# Tuning a helical minibinder against an SCP2 domain

A phenylalanine, flanked by leucine and methionine side chains, marks a largely helical site on the target, an SCP2 sterol-binding domain-containing protein from a Hydrogenedentes bacterium. Every structure and binding effect here comes from computation, not measurement.

Target sequence: MADTAKEFDTAKEFFDGLKDSIDPEKIKGIDATYQWDIAEAGKWYAVLLDGGVEVSEGEAESSDITISCSESDWLDIVSGKLNGQMAFLTGKLKIQGDMSLAMKLQSFTG

Starting binder: ESLVDKIYETLDRLKDKAENRPDLKEQVEIAREAVEYIASYMESKEEKGEELDEEEAEILKSLLQGLIDFIQYIIDIIANN

The predicted pose of the binder on its target:
């Protein structure tokens, strides 16, 4: 069974692999905490500092930006089935916080 | 007239036309929240005397064009009733 890795089956699978999938060049200069609230799946946060990233399950003590959506929508966005801009514009992806950080999200999660 | 101003004007007209359509009114409000978020960021940059870098400018242009397309979609729905 050679072919299970192209898309994610769960939000947990995505976040478990996030640290290793991020290109450090894409997060260079970001000093921030991203919080995800994935309905029906759970919460994760990523602390970005000095070109590194640490991803944890749960809710951060504080965060600079919060991203909220359903699990199915998140999986569709990261797989490319749902355009992230359209998800934001149609309310499927809710973003609150620093817009600068929101714009960088596309660079390291897509 | 800026692209953001044009979007606001179009949303105001669309809000009036969607008055008795709760489904479209919700979509109009979502679009309005999106443009307010974008505009607030752009105003913050201007107030600080900062420029958008090339990547930010390209993303914002793409988002604003996407908003125009979404608004046109809603207008088409209203026109077809």
């Amino acid at each position: 069974m050679a072919d299970t890795a192209k898309e994610f089956d769960t939000a947990k699978e995505f976040f478990d692999g996030l640290k290793d999938s991020i290109d450090p060049e894409k997060i260079k200069g970001i000093d921030a905490t991203y919080q995800w609230d994935i309905a029906e799946a759970g919460k994760w946060y990523a602390v970005l500092l000095d070109g590194g990233v640490e991803v944890s399950e749960g809710e951060a003590e504080s965060s600079d930006i919060t991203i909220s959506c359903s699990e199915s929508d998140w999986l569709d966005i990261v797989s490319g089935k749902l355009n992230g801009q359209m998800a934001f514009l149609t309310g499927k992806l809710k973003i609150q916080g620093d817009m600068s950080l929101a714009m960088k999200l596309q660079s390291f999660t897509g | 007239e800026s692209l953001v101003d044009k979007i606001y004007e179009t949303l105001d007209r669309l809000k009036d036309k969607a008055e008795n359509r709760p489904d479209l009114k919700e979509q109009v409000e979502i679009a309005r929240e999106a443009v307010e978020y974008i505009a607030s960021y752009m105003e913050s940059k201007e107030e600080k005397g900062e420029e958008l870098d090339e990547e930010e400018a390209e993303i914002l242009k793409s988002l604003l064009q996407g908003l125009i397309d979404f608004i046109q979609y809603i207008i088409d729905i209203i026109a077809n009733n």

The 81-residue binder meets the site with its second and third helices. From helix 2, Ile30, Ala34, Tyr37 and Tyr41 run along the target from Thr90 past Phe88 to Met103. Helix 3 adds contacts with target Gln85, Leu89, Thr90 and Met103.

Each variant is built on and compared with the template, the best design so far. Substitutions are always in the binder, and every residue numbered above 81 belongs to the target.

## 1. Ile30Thr

Judged against the starting template, the Ile30Thr variant's predicted hold on the target is firmer. In helix 2, Ile30 packs against target Thr90 and Gly91, while Thr30 keeps only Thr90. A smaller, partly polar side chain may suit this edge of the site, though the contacts alone do not explain the gain. Thr30 enters the template.

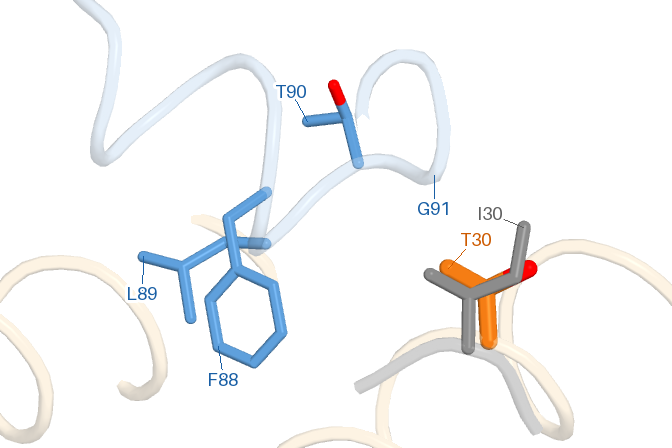
Ile30Thr near target Leu89, Thr90 and Gly91, with the old side chain gray, the new one orange and target residues blue. These views use one predicted model apiece and draw its polar contacts as dashes; some don't hold up in repeat predictions, and the text doesn't count them.

## 2. Tyr41Phe

The modeled complex suggests that Tyr41Phe loosens binding. Tyr41, in helix 2, lies against target Met99, Ser100 and Met103. Without the hydroxyl, the ring keeps the methionines but loses Ser100. Elsewhere, Leu60 leaves Met103, Ala34 reaches Leu89, and Glu56 hydrogen-bonds to Ser100. In this background, the altered packing may cost more than the new contacts return. Tyr41 stays.

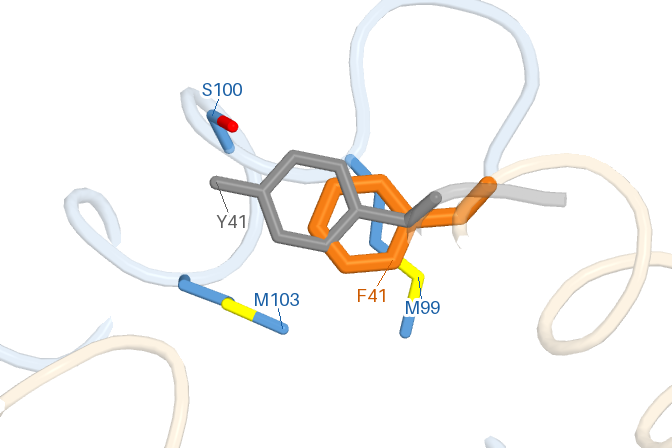
Tyr41Phe beside target Met99, Ser100 and Met103.

## 3. Gly66Leu

With the template as the baseline, Gly66Leu lowers predicted affinity. Gly66, in helix 3, only grazes target Met86 and Leu89, whereas leucine rests on Gln85 and Met86. Leucine generally favors a helix and offers more nonpolar surface, so the loss is not evident from these contacts. The template is unchanged.

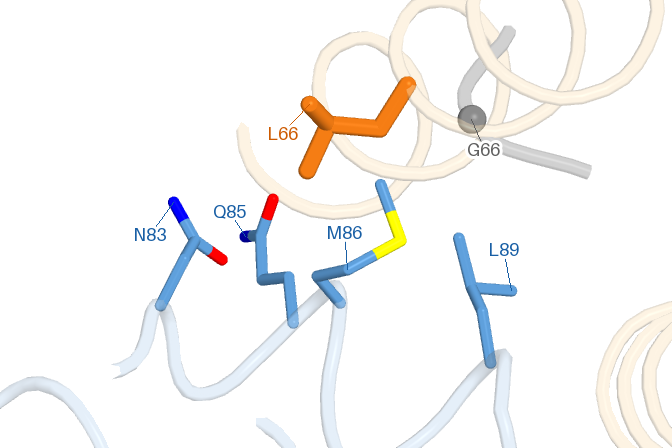
Gly66Leu with target Asn83, Gln85, Met86 and Leu89.

## 4. Ala31His + Ser62Asp

With Ala31His + Ser62Asp, computed binding comes out about equal to the template's. Ala31, in helix 2, has no lasting contact, but histidine reaches target Leu89 and Thr90. In helix 3, Asp62 gives up the serine's hydrogen bond to Gln85. Ala34 gains Leu89 and Ile38 gains Phe88, while Phe70 loses Thr90. Gains and losses may cancel, and neither substitution is kept.

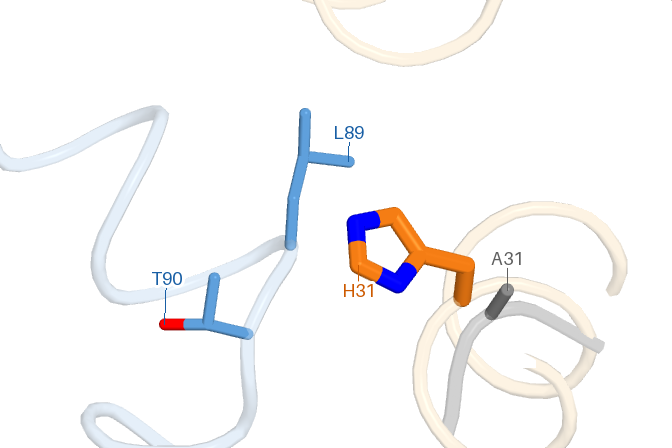
Ala31His next to target Leu89 and Thr90.

## 5. Leu63Glu + Phe70Asp

With Leu63Glu + Phe70Asp in place, predicted binding falls steeply. In the template's helix 3, Leu63 packs against target Gln85 and Leu89, and Phe70 against Thr90. The variant has no reliable bound position. Burying carboxylates where nonpolar side chains sat is probably costly, though the blame cannot be divided. Both are dropped.

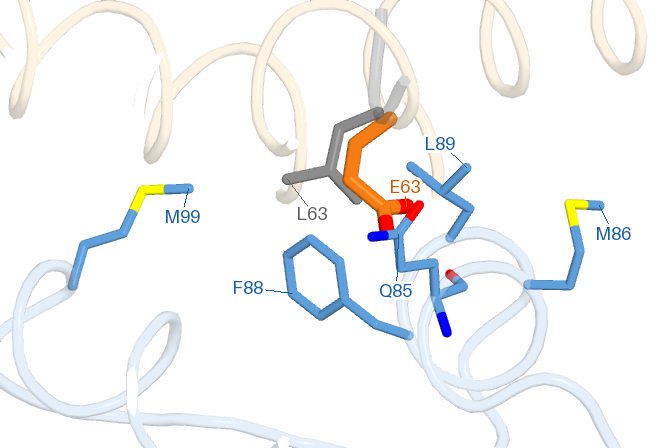
Leu63Glu laid onto the template's pose, with target Gln85, Phe88 and Leu89.

## 6. Ala34His + Phe70Pro

The Ala34His + Phe70Pro variant's modeled hold is far looser than the template's. Ala34 normally sits against target Phe88, and Phe70 against Thr90, but now the binder cannot be placed with confidence. Histidine may crowd Phe88, and proline, lacking a backbone NH, may distort helix 3. Either could suffice, and the template stands.

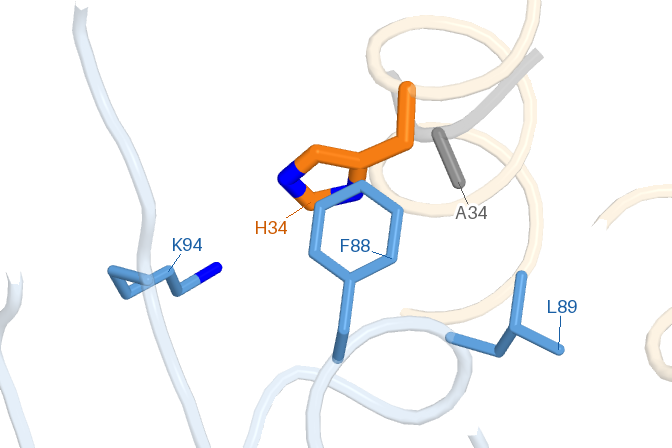
Ala34His overlaid on the template's pose, near target Phe88, Leu89 and Lys94.

## 7. Tyr37Gln

The model suggests that Tyr37Gln weakens binding relative to the template. Tyr37, in helix 2, covers target Phe88, Ile95 and Met99 and hydrogen-bonds to the Gly97 backbone. Glutamine keeps Phe88 and bonds instead to the backbone of Ile95, in a strand, while Ile38 also meets Phe88. Here that apparently fails to replace the ring's broader packing, so the template keeps Tyr37.

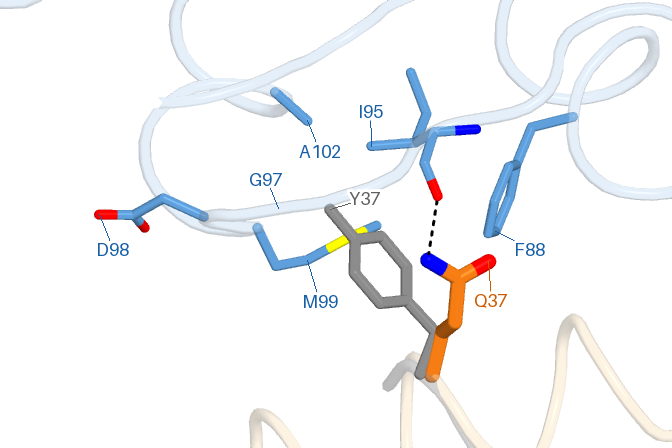
Tyr37Gln among target Phe88, Ile95, Gly97 and Met99.

## 8. Tyr37Gln + Gly66Leu

Taking the template as the baseline, Tyr37Gln + Gly66Leu raises predicted affinity, although each substitution alone lowers it. Gln37 again trades the Gly97 backbone bond for one to Ile95, but now retains target Met99 as well as Phe88. Leu66 fills in against Gln85 and Met86.

Elsewhere, Ala34 gains Leu89, Ile38 gains Phe88, and Glu56 bonds to Ser100, while Leu67 and Phe70 release Leu89 and Thr90. Less bulk on helix 2 and more on helix 3 may let the binder settle differently. The pair joins Thr30 in the template.

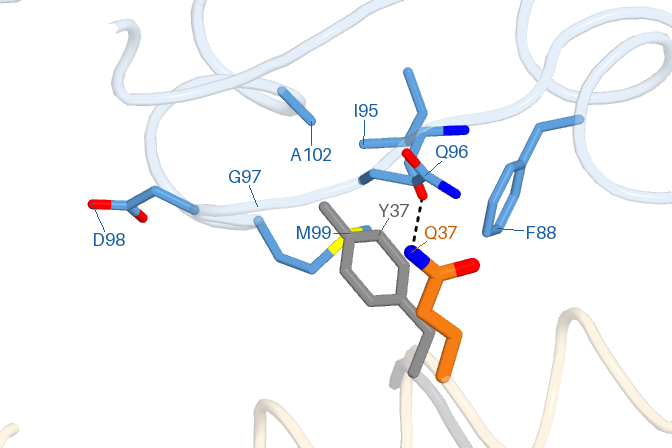
Tyr37Gln in the paired variant, with target Phe88, Ile95 and Met99.

## 9. Gln37Lys + Tyr41Lys

With Gln37Lys + Tyr41Lys, expected binding comes out far weaker than for the template. Gln37 and Tyr41 together cover target Phe88, Met99, Ser100 and Met103, and the lysine variant finds no dependable arrangement. Neighboring positive charges probably fit this mostly nonpolar surface poorly. Neither is retained.

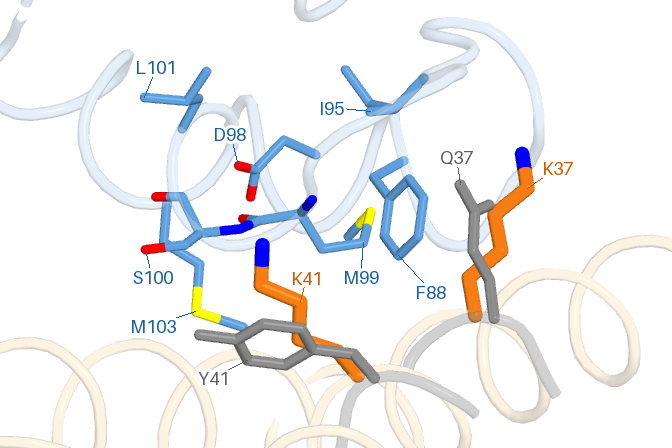
Gln37Lys + Tyr41Lys placed on the template's pose, facing target Phe88, Met99 and Met103.

## 10. Leu63Asn

With Leu63Asn in place, computed binding drops sharply. Leu63 lies against target Gln85 and Leu89, and this change alone leaves the complex without a trustworthy pose. Asparagine is close to leucine in size but polar and less suited to a helix, which suggests that this position needs nonpolar packing on a stable backbone. Leu63 stays.

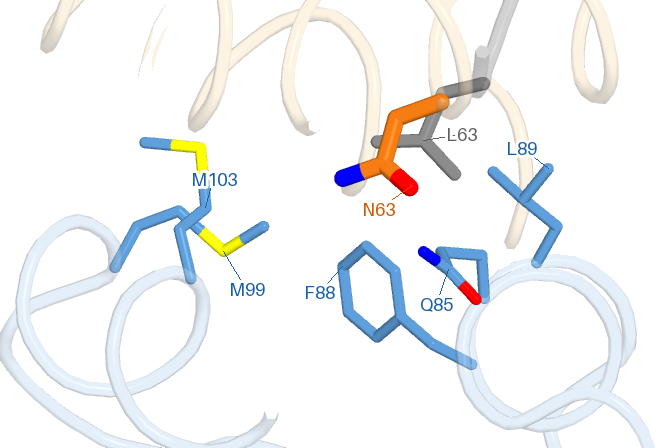
Leu63Asn with target Gln85, Phe88 and Leu89.

## 11. Glu55Ser

Against the template, the Glu55Ser variant's predicted hold is neither firmer nor looser. Glu55, early in helix 3, hydrogen-bonds to target Ser107, while the shorter serine makes no persistent contact. The bond seems to add little, perhaps because water can satisfy both partners. The template keeps Glu55.

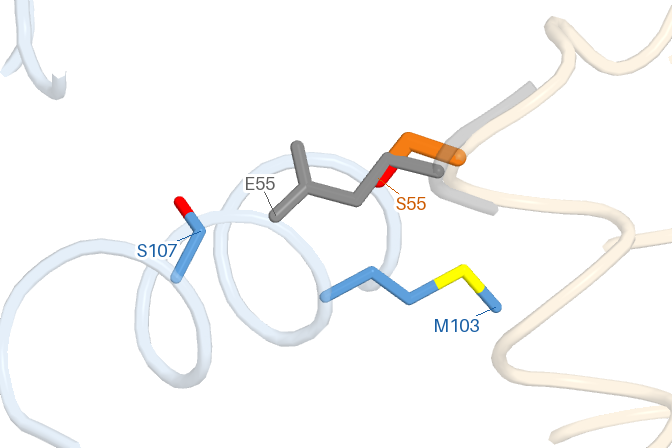
Glu55Ser near target Met103 and Ser107.

## 12. Ala31Val + Ala34Val

The modeled complex indicates that Ala31Val + Ala34Val loosens binding. Val31 loses alanine's faint touch on target Leu89, while Val34 keeps Phe88 and Leu89. Tyr41 gains a bond to Ser100, Leu63 reaches Phe88 and Leu66 reaches Leu89, but Ser62 loses its bond to Gln85. Despite the added contacts, the β-branched valines may strain helix 2 or fit awkwardly. Both alanines remain.

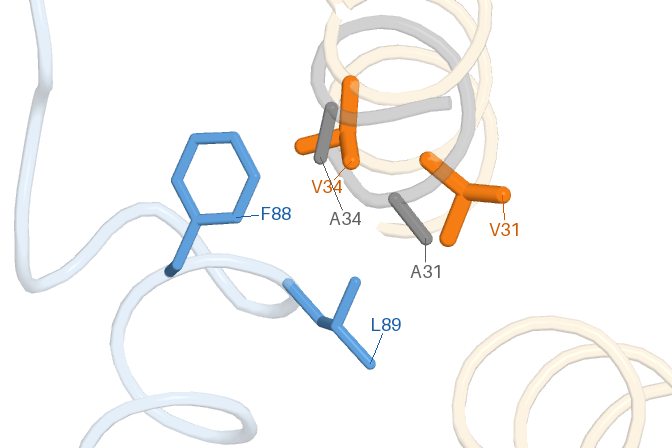
Ala31Val + Ala34Val opposite target Phe88 and Leu89.

## 13. Ala34Ser + Ser62Ala

Ala34Ser + Ser62Ala keeps predicted affinity near the template's baseline. Ser34 preserves alanine's packing on target Phe88 and Leu89 and adds hydrogen bonding to their backbone. Ala62 cannot make serine's bond to Gln85 and hardly reaches it. The effects may offset or both be small, and the template is unchanged.

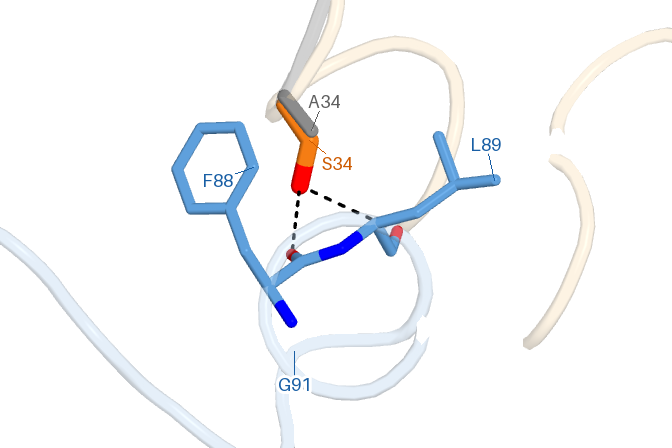
Ala34Ser beside target Phe88, Leu89 and Gly91.

## 14. Ala31Ser + Glu55Asp

With Ala31Ser + Glu55Asp, modeled binding comes out much weaker than for the template. Ser31 turns a glancing contact into a hydrogen bond with the target's Leu89 backbone, and Asp55 loses Ser107. Gln27 gains Thr90 and Phe70 gains Met86. These changes do not account for so large a drop, especially as Glu55Ser loses the same bond harmlessly. Neither substitution is kept.

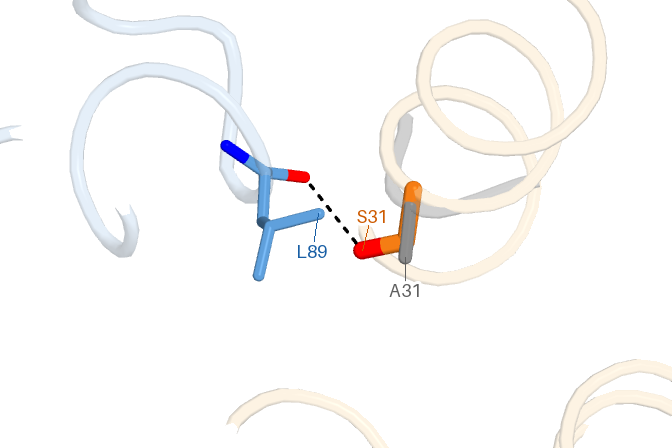
Ala31Ser next to target Leu89.

## 15. Glu56Gln + Leu63Met

With Glu56Gln + Leu63Met in place, predicted binding falls. In helix 3, Gln56 preserves glutamate's bond to target Ser100 and its packing on Met103. Met63 keeps Gln85 but exchanges Leu89 for Phe88, and Tyr41 gains a bond to Ser100. Flexible methionine may fit less well than leucine, though the lost charge at 56 could also matter. The template stands.

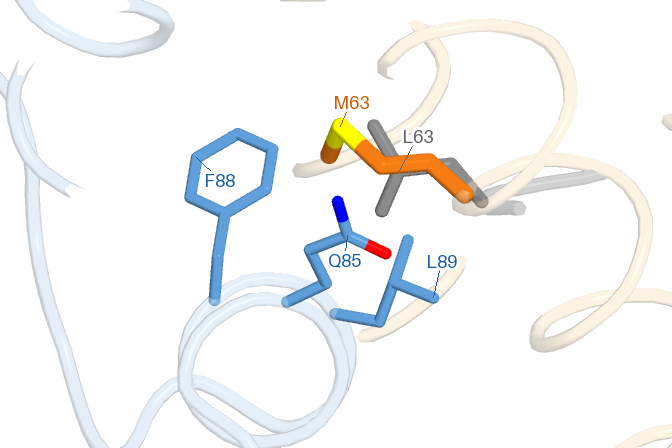
Leu63Met with target Gln85, Phe88 and Leu89.

## 16. Asp53Glu + Leu63Pro

The Asp53Glu + Leu63Pro variant's computed hold is far looser than the template's. Asp53, in a binder loop, forms a salt bridge with target Lys104, and Leu63 meets Gln85 and Leu89. No credible complex emerges for the variant. Glutamate preserves the charge, so a mid-helix proline is the likelier cause, though it is not tested alone. Both are discarded.

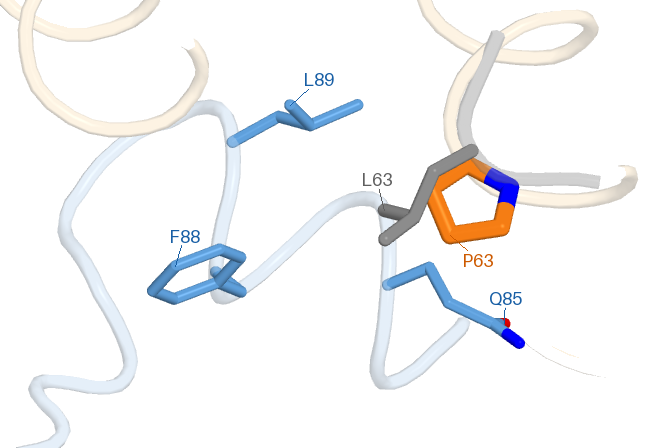
Leu63Pro near target Gln85, Phe88 and Leu89.

## 17. Glu9Ala + Ala31His

The model suggests that Glu9Ala + Ala31His tightens binding relative to the template. Position 9, in helix 1, has no sustained target contact before or after. His31 replaces alanine's light touch with packing on target Leu89 and Thr90. Leu66 and Leu67 also engage Leu89, and Ile59 reaches Gln85. Glu56 and Ser62 lose their bonds to Ser100 and Gln85, and Leu60 leaves Met103.

Fuller enclosure of Leu89 is a plausible explanation, but histidine is never tested alone, and Ala9 could act indirectly. Both enter the template.

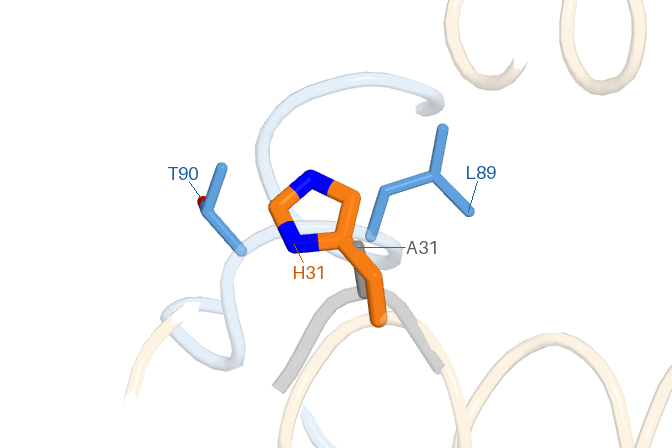
Ala31His, from the variant with Glu9Ala, beside target Leu89 and Thr90.

## 18. Tyr41Phe + Ile59Thr

Tyr41Phe + Ile59Thr leaves expected affinity at the template's baseline. Unlike in variant 2, Phe41 keeps target Ser100 along with Met99 and Met103, so the hydroxyl's value may depend on context. Thr59, in helix 3, retains Met103 but loses Gln85. Glu55 gains Lys104, and Glu56 recovers its bond to Ser100. Neither substitution is adopted.

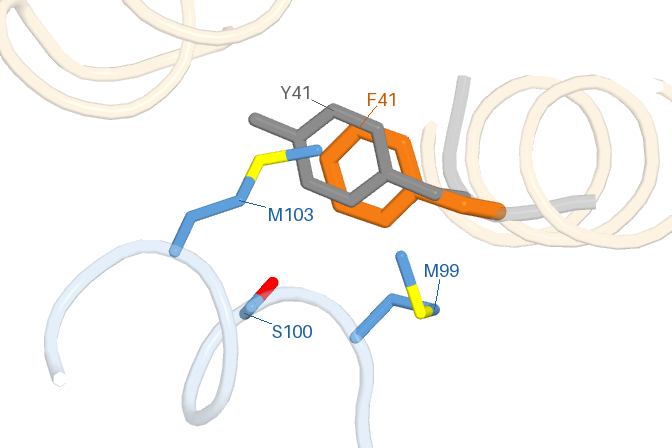
Tyr41Phe, from the variant with Ile59Thr, facing target Met99, Ser100 and Met103.

## What the target wants from a binder

The best design is variant 17, carrying Glu9Ala + Ile30Thr + Ala31His + Tyr37Gln + Gly66Leu. It is predicted to bind far more strongly than the start, with a confidently modeled interface.

Final binder: ESLVDKIYATLDRLKDKAENRPDLKEQVETHREAVEQIASYMESKEEKGEELDEEEAEILKSLLQLLIDFIQYIIDIIANN

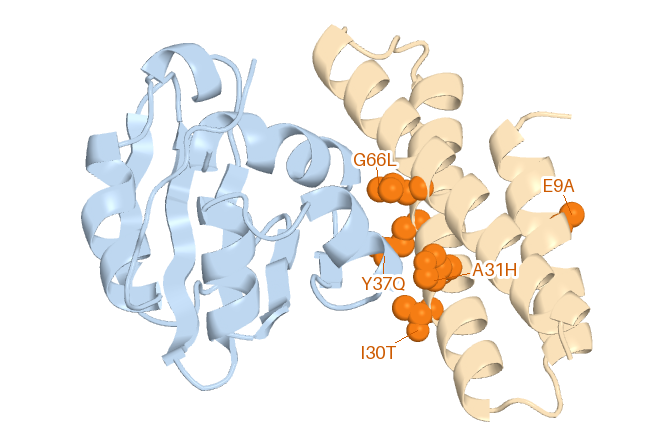
The final complex, with the target pale blue, the binder pale orange and side chains that differ from the start as orange spheres.

The predictions favor close packing around target Phe88 and Leu89. Binder position 63 has the clearest preference, leucine, with Leu66 and Leu67 alongside it on Leu89. From helix 2, they favor a small residue at 34, Ile38 on Phe88, and threonine at 30 and histidine at 31 beside Thr90, the histidine supported only in combination. Gln37 bonds to the Ile95 backbone, but Gln37 and Leu66 are favored only as a pair.

Over target Met99 and Met103, the models favor an aromatic ring at 41, with tyrosine the safer choice, and Glu56 and Ile59 add packing on Met103. Asp53 pairs with Lys104, though its worth is not isolated. Hydrogen bonds from positions 55 and 62 appear dispensable.

The predictions disfavor polar residues at 63 and variants that put charge on the nonpolar patch, proline in helix 3, or larger side chains at 34. Extra contacts alone do not ensure better predicted binding, so each substitution is best judged together with its neighbors.